Binder design notes against the CRISPR-associated endonuclease Cas2

The target is the CRISPR-associated endonuclease Cas2 from Candidatus Aenigmatarchaeota archaeon.

Target sequence: MYLIIFQLGSDSSAMKLKINRKLNKIGARMIQKSVWTHESAQKLIEIASFIRARGGKAMVLEANVVYE
Starting binder: QNFVADIFILFGAMMNAVLKKVKKGLSKKNKAKIEKVADKGEDEVKKKIRKVLKDHEKMSKKERRKAAKKIAKIFRKFAKELEKLAKKLR

Backbone model:
Amino acid sequence: MYLIIFQLGSDSSAMKLKINRKLNKIGARMIQKSVWTHESAQKLIEIASFIRARGGKAMVLEANVVYE
Amino acid sequence: QNFVADIFILFGAMMNAVLKKVKKGLSKKNKAKIEKVADKGEDEVKKKIRKVLKDHEKMSKKERRKAAKKIAKIFRKFAKELEKLAKKLR
Repeated sequence: MYLIIFQLGSDSSAMKLKINRKLNKIGARMIQKSVWTHESAQKLIEIASFIRARGGKAMVLEANVVYE
Repeated sequence: QNFVADIFILFGAMMNAVLKKVKKGLSKKNKAKIEKVADKGEDEVKKKIRKVLKDHEKMSKKERRKAAKKIAKIFRKFAKELEKLAKKLR
């Protein structure tokens, strides 16, 4: 499983909605605000590149859930 | 280090530079037009990149350099299209 963690600058509500829409379209699940999980690292990396292209910060992590 | 991840990290940085350049001096309405075209065009460019990288795990270092050059050409063509649109909007 992989996580995307991202941060946008101020005055970014339209961009947040667009990113959420993109994440929903690929079947990602939100864990927390700006923290989403997906089985495909590739699909998350592509969204991370979209975020970085617009001045945001993003990282994609490989993660195993230890406790829920 | 992951070759595919490196390509998309570079793509994001290059897109950031192009978007800043082409949006400079445009109205809010025309910046939104650029963004809409860029978003849709990025999807198409990423499809082409995925095709080039389909068998990346089997690629030699030479083949990876060739793939990177091909991707750079794809990006430059897209960047020129955005620059042309920006000129029309100015």

Every structure and every effect in these notes was computed from models of the interface; none was measured in an experiment.

Round 1 tests F8H+L19F+E42Y on the starting binder, which serves as the first reference. F8 and L19 sit on the binder's helix 1, where F8 packs against the target's I45 and E46 and L19 against its R54. E42, on helix 2, forms a salt bridge with the same R54. Given these three mutations, the model expects much diminished binding, and the reference stays. It finds no reliable placement for the new side chains. One likely factor is that tyrosine has no negative charge to offer R54.

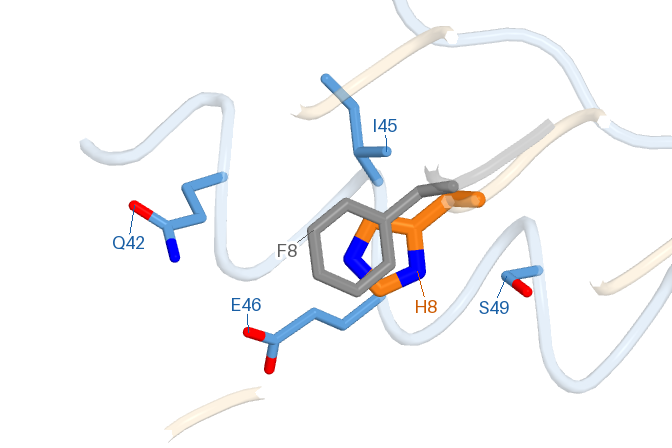
Close-up of F8H, with the old side chain in gray, the new one in orange and the target's Q42, I45, E46 and S49 in blue. In every panel, a dashed line is a polar contact in that particular model; only those that persist from model to model count as bonds in the text.

Round 2 tests L19I+I74E. L19 packs on the target's R54 from helix 1, while I74, on helix 3, has no lasting contact with the target. When the pair is introduced, the predicted complex is far weaker, so neither mutation is kept. The new pose is too uncertain to read. The old contacts don't explain the size of the drop, since isoleucine is as large and as greasy as leucine.

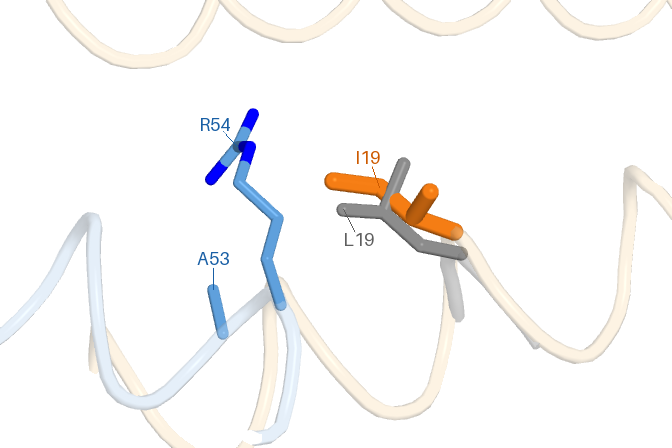
Close-up of L19I laid onto the earlier design's pose, with the target's A53 and R54.

Round 3 tests A38V+K46L, both on helix 2. A38 only grazes the target's R54. K46 does more: its side chain hydrogen-bonds to the backbone of the target's E46 and to S49, and it also packs on E46. The double variant's affinity is estimated to be far lower than that of the reference, which stands. No trustworthy pose comes out. Leucine cannot make K46's hydrogen bonds, which may matter here, though A38V changed at the same time.

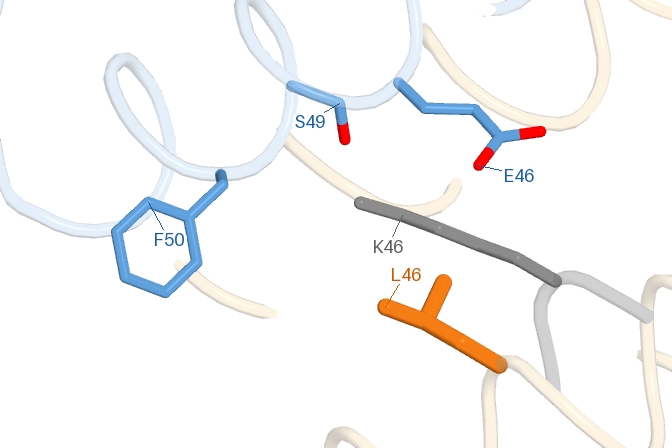
Close-up of K46L, with the target's E46, S49 and F50.

Round 4 tests G12A+L19I+K46V. G12, on helix 1, lies close to the target's S49, R52 and A53 without really pressing on them. L19 packs on R54, and K46 holds E46 and S49 as before. In this variant the predicted bond with the target is far weaker than in the reference, and all three mutations are dropped. The model cannot place them with confidence, so the contacts leave open which one does the harm.

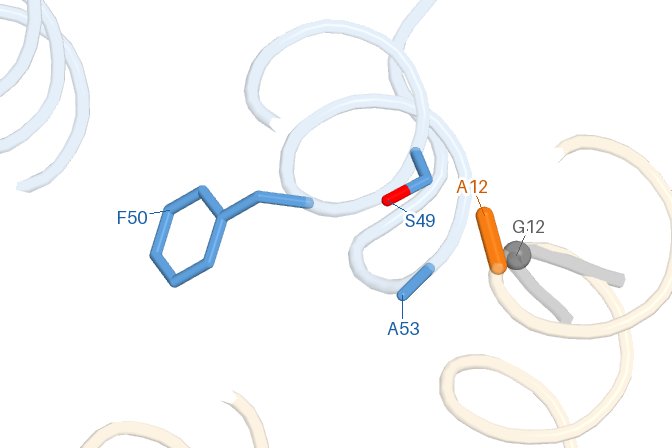
Close-up of G12A laid onto the earlier design's pose, with the target's S49, F50 and A53.

Round 5 tests V4Q+E35D+D39I. V4, on helix 1, lightly brushes the target's Q42. On helix 2, E35 forms salt bridges with K18 and R54 and packs on R54, while D39 pairs with K18 and K22 and packs on F50. Probably, the triple mutation leaves the binder holding the target far less tightly; the reference is unchanged. The new arrangement is unresolved, but isoleucine at 39 gives up a negative charge that faced two lysines, a plausible part of the loss.

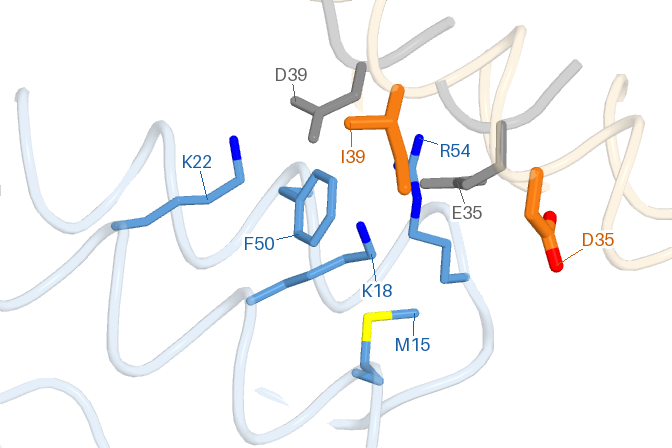
Close-up of D39I and E35D, with the target's M15, K18, K22, F50 and R54.

Round 6 tests N16I+K46Y+R50T. N16, on helix 1, packs on the target's A53 and hydrogen-bonds to its backbone. K46 holds E46 and S49, and R50, also on helix 2, packs on E46 and forms a salt bridge with it. Looking at the three together, the predicted binding verdict is strongly unfavorable, and the reference remains. No dependable pose emerges. Threonine is short and uncharged, so it cannot replace R50's salt bridge, which probably contributes.

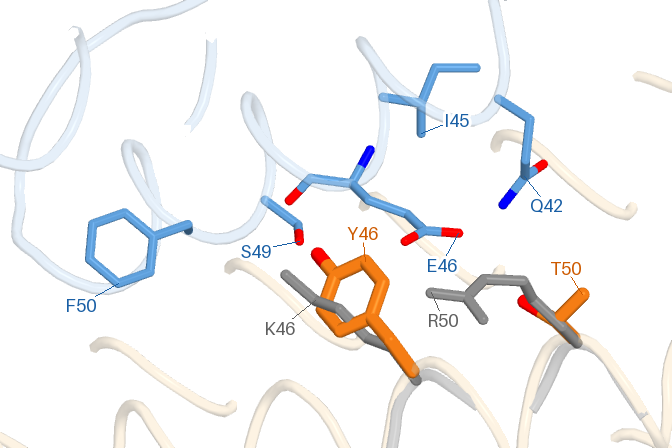
Close-up of K46Y and R50T laid onto the earlier design's pose, with the target's Q42, I45, E46, S49 and F50.

Round 7 tests N16Y+E35D+A38G. In the reference, N16 holds A53, E35 pairs with K18 and R54, and A38 grazes R54. Given these mutations, the model expects binding to be much diminished, and none is carried forward. This time the pose is readable. Y16 packs on the target's A53 and G55, and G38 still grazes R54, but D35 has no lasting contact. Nearby, D39 trades K22 for R54, F8 loses I45 and K46 loses S49. Aspartate is shorter than glutamate, which may be why the contacts at 35 vanish.

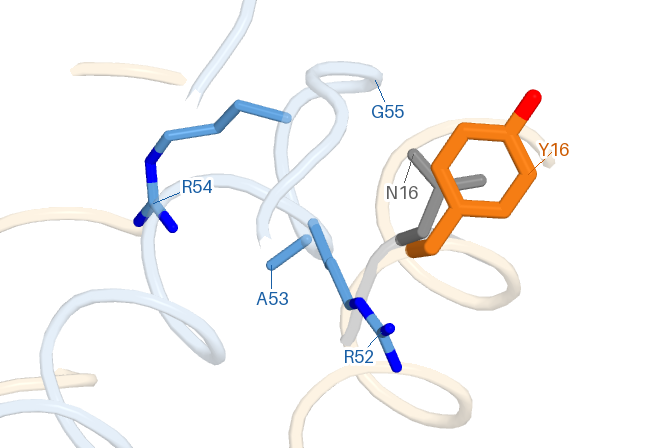
Close-up of N16Y, with the target's R52, A53, R54 and G55.

Round 8 tests F8K+D39Q+E42R. F8 packs on the target's I45 and E46, D39 pairs with K18 and K22, and E42 pairs with R54. When all three go in, the predicted complex is much weaker, and the reference holds its place. The model offers no firm pose. The charges suggest a reason: glutamine no longer answers the lysines, and an arginine at 42 would face the target's own arginine.

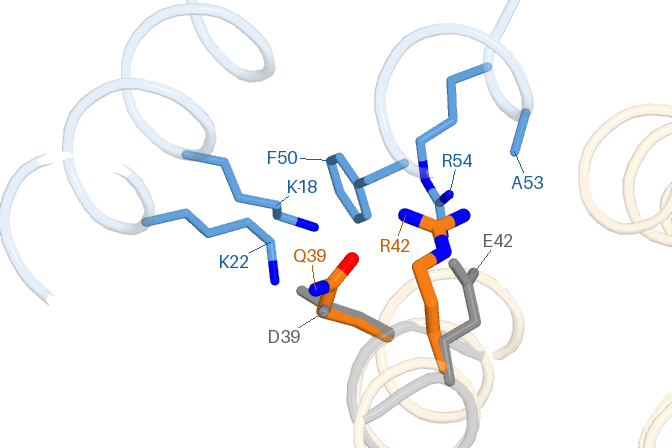
Close-up of D39Q and E42R laid onto the earlier design's pose, with the target's K18, K22, F50, A53 and R54.

Round 9 tests N16D+L19S, two helix 1 positions that meet the target's A53 and R54 respectively. The double variant's affinity is estimated to be far below that of the reference, so both mutations are set aside. Their side chains cannot be placed reliably. Serine is much smaller than leucine and leaves less to pack on R54, a possible cause, though N16D may share the blame.

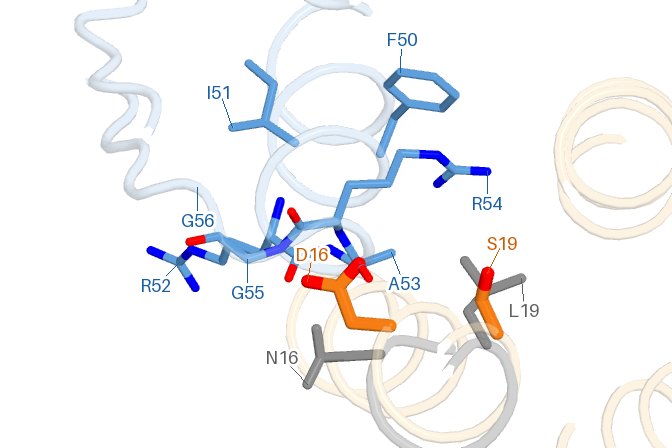
Close-up of N16D and L19S laid onto the earlier design's pose, with the target's F50 to G56.

Round 10 tests N16L+L19M at the same two positions, where N16 packs on and hydrogen-bonds to A53 and L19 packs on R54. In this variant the predicted bond with the target is far weaker than in the reference, which is retained. The pose is again unclear. Both new side chains are greasy and close in size to the old ones, and the contacts don't show which of them costs so much.

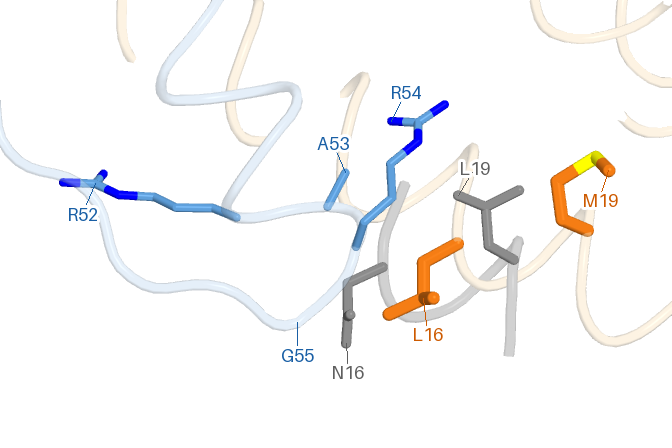
Close-up of N16L and L19M, with the target's R52, A53, R54 and G55.

Round 11 tests A32K+A38V+D39E, all on helix 2. A32 has no lasting contact, A38 grazes the target's R54, and D39 pairs with K18 and K22 while packing on F50. Probably, the three mutations leave the binder holding the target less tightly, and the reference stays. E39 keeps F50 and the salt bridge with K18, and packs on K18 too, but it loses K22. L19 gains a contact with A53. The lost lysine pairing is a reasonable suspect.

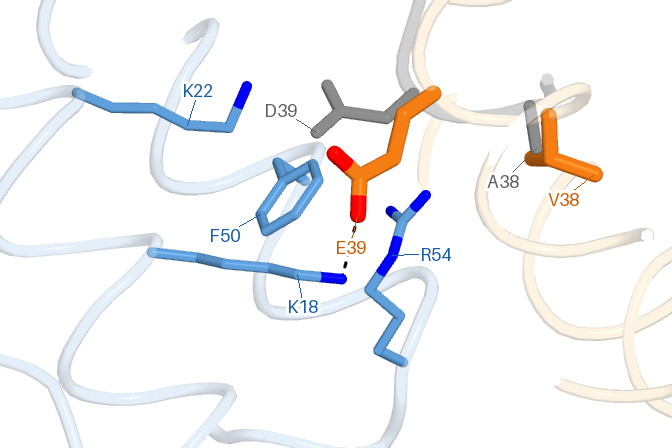
Close-up of D39E and A38V, with the target's K18, K22, F50 and R54.

Round 12 tests F11M+E35K. F11, on helix 1, barely reaches the target's S49, while E35 pairs with K18 and R54. Looking at the two together, the predicted verdict is strongly unfavorable, and neither is adopted. No confident placement is available, but lysine at 35 would put a positive charge where the target already has two, which probably hurts.

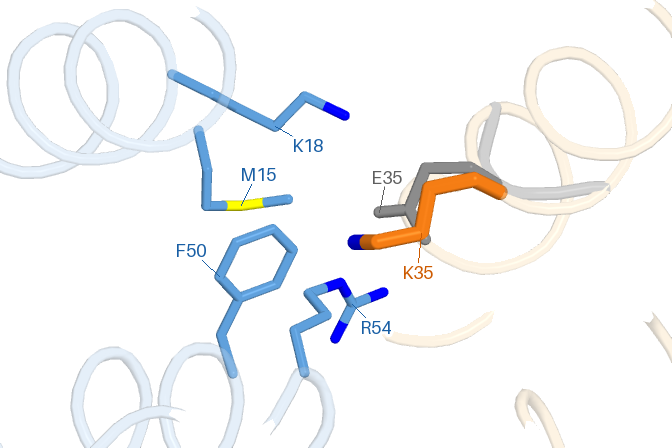
Close-up of E35K laid onto the earlier design's pose, with the target's M15, K18, F50 and R54.

Round 13 tests I9R+M14G+N16R, all on helix 1. I9 grazes the target's R52, M14 has no lasting contact, and N16 packs on A53 and hydrogen-bonds to its backbone. Given these mutations, the model expects improved binding, and the triple variant becomes the reference. R16 still packs on A53 but no longer makes the hydrogen bond, R9 sits near the like-charged R52, and V4 now packs on Q42. The contact at V4 may help, but the contacts do not really account for the gain.

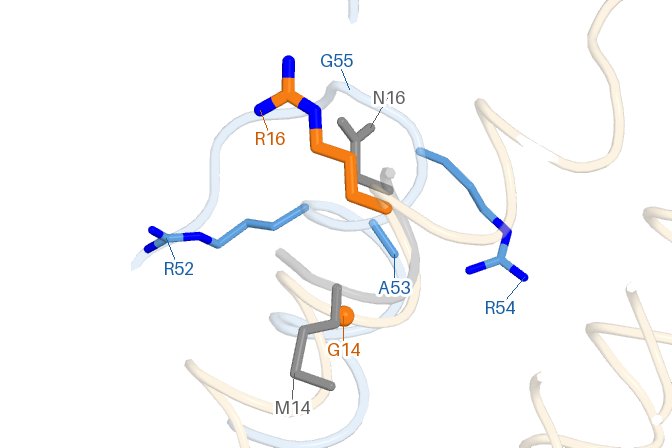
Close-up of N16R and M14G, with the target's R52, A53, R54 and G55.

Round 14 tests K46L+R50F on the new reference. K46 still hydrogen-bonds to the target's E46 backbone and to S49, and R50 forms a salt bridge with E46. When both are replaced, the predicted complex is far weaker, so the reference stays. The model gives no clear pose. Phenylalanine carries no charge to pair with E46, which likely plays a part.

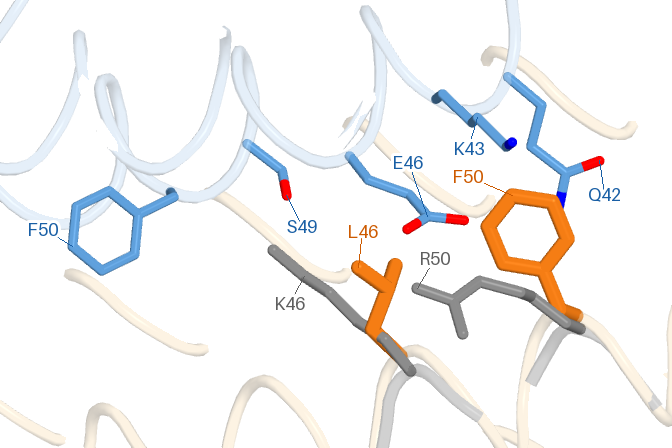
Close-up of R50F and K46L laid onto the earlier design's pose, with the target's Q42, K43, E46, S49 and F50.

Round 15 tests A5K+F8Y+E35R. A5, on helix 1, skims the target's I45, F8 packs on I45 and E46, and E35 pairs with K18 and R54. The variant's affinity is estimated to be far lower than that of the reference, which is kept. Y8 actually gains contacts, packing on Q42, I45 and E46 and hydrogen-bonding to E46, while K5 still only skims I45. R35 has no lasting contact, and D39 swaps K22 for R54. The reversed charge at 35 is the likelier problem.

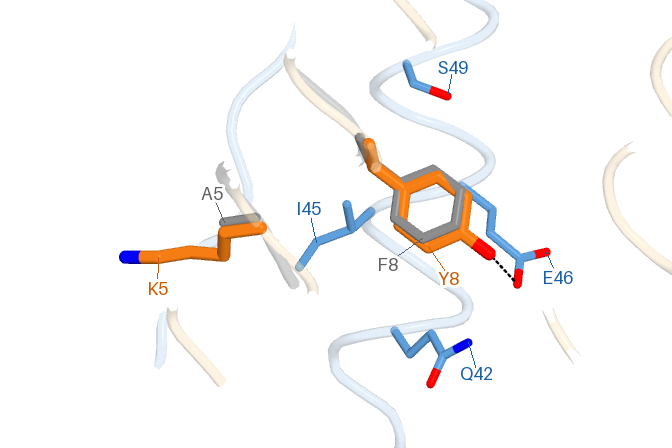
Close-up of F8Y and A5K, with the target's Q42, I45, E46 and S49.

Round 16 tests G12P+E35Y+R50Q. G12 grazes the target's S49 and A53, E35 pairs with K18 and R54, and R50 pairs with E46. In this variant the predicted bond is much weaker than in the reference, and nothing is carried forward. The pose cannot be trusted. Proline tends to disrupt a helix, and the other two mutations each remove a charge, so any of the three could be responsible.

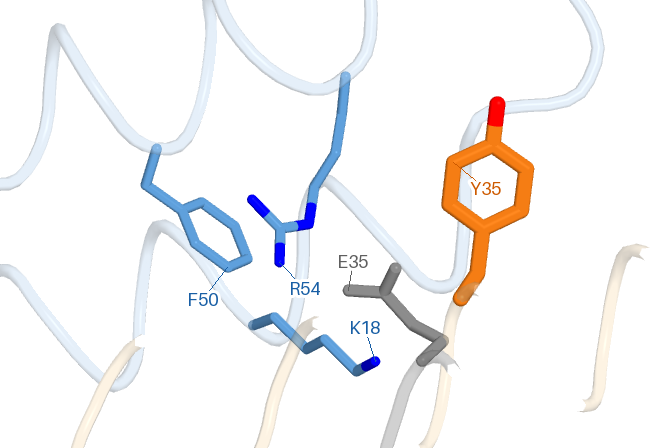
Close-up of E35Y, with the target's K18, F50 and R54.

Round 17 tests A5M+F11M+R50K. A5 and F11 only skim the target's I45 and S49, and R50 pairs with E46. Probably, this set leaves the binder holding the target far less tightly, and the reference remains. M5 now packs on I45, M11 still skims S49, and K50 keeps the salt bridge. Elsewhere, though, F8 loses I45 and E35 loses R54, while D39 gains R54. Those losses may explain the drop, but not which mutation causes them.

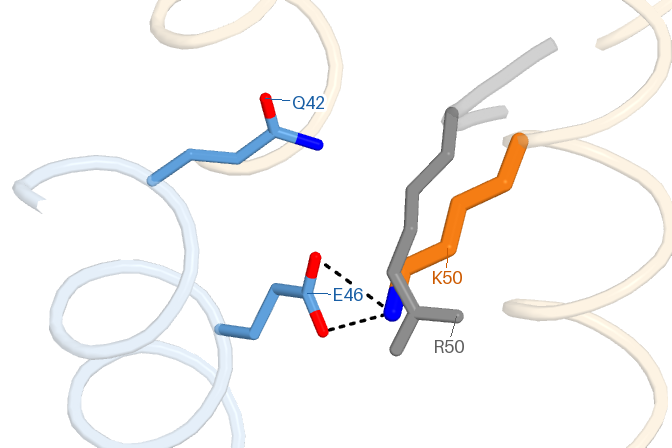
Close-up of R50K, with the target's Q42 and E46.

Round 18 tests G12A+R16H on helix 1. G12 grazes the target's S49 and A53, and R16 packs on A53. Looking at the pair, the predicted binding verdict is favorable, and both mutations enter the reference. A12 now packs on S49, and H16 keeps the contact with A53. Alanine's extra methyl group probably supplies the added packing; what histidine contributes is not separated out.

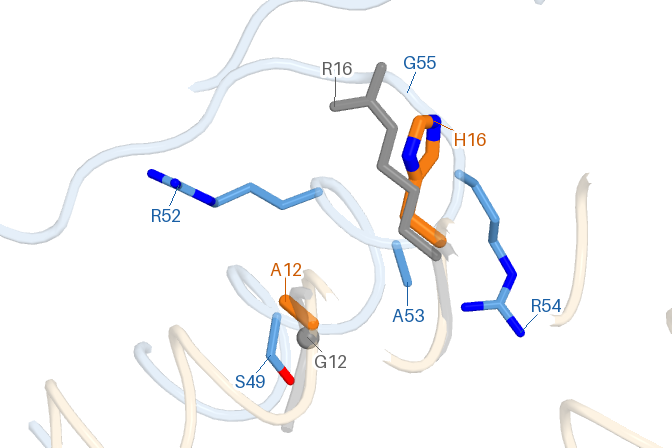
Close-up of R16H and G12A, with the target's S49, R52, A53, R54 and G55.

Round 19 tests I34M+D43E+K46V on helix 2. I34 has no lasting contact, D43 grazes the target's K22, and K46 packs on E46 and hydrogen-bonds to its backbone and to S49. Given these mutations, the model expects improved binding, and the variant becomes the reference. E43 forms a salt bridge with K22, perhaps because glutamate is longer than aspartate. V46 keeps only the packing on E46. D39 gains R54, while E35 loses its contacts with K18 and R54.

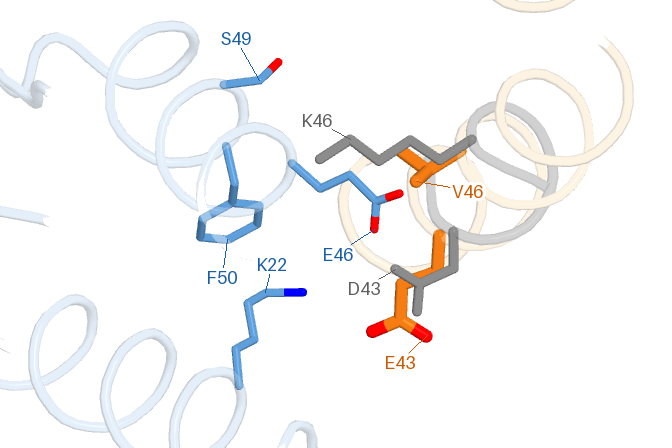
Close-up of K46V and D43E, with the target's K22, E46, S49 and F50.

The round 19 design is the best overall, and its predicted binding is far better than that of the starting binder. It carries I9R, G12A, M14G, N16H, I34M, D43E and K46V.

Final binder: QNFVADIFRLFAAGMHAVLKKVKKGLSKKNKAKMEKVADKGEEEVVKKIRKVLKDHEKMSKKERRKAAKKIAKIFRKFAKELEKLAKKLR

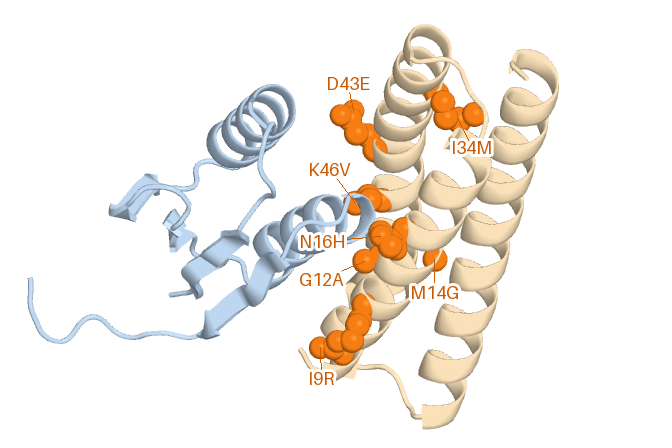
The whole final complex, with the target in pale blue, the binder in pale orange and the side chains that differ from the start as orange spheres.

Taken together, the predictions favor a binder that sets greasy and small side chains on helix 1 against acids and one arginine on helix 2. The target's K18, K22 and R54 call for negative charge: D39, E42 and E43 supply it in the final model. Neutral replacements at 39 and 42, and an arginine at 42, all came in losing sets, and even D39E, the mildest change, sat in one. E35 is less clear. Every replacement there accompanied a large predicted loss, yet the best design keeps E35 without its earlier contacts.

The target's E46 favors a positive partner, and R50 fills that role; all four replacements fell in losing sets, including lysine, which kept the salt bridge. On helix 1, F8 covers I45 and E46, and L19 packs on R54. No substitute at either position was ever carried forward, so both are best left alone, although none was tested singly.

Other positions are more forgiving. Position 16 accepts arginine or histidine against A53, whereas isoleucine, leucine, aspartate and tyrosine appeared only in losing sets. Alanine at 12 suits S49, but proline there is a risk. Position 46 can give up its hydrogen bonds, since valine is in the best design, though valine also failed in an earlier set and leucine failed twice. The main things to avoid are positive charge facing K18, K22 or R54, and the loss of R50's charge beside E46. Because the mutations were always made in groups, these remain computed tendencies, not isolated effects.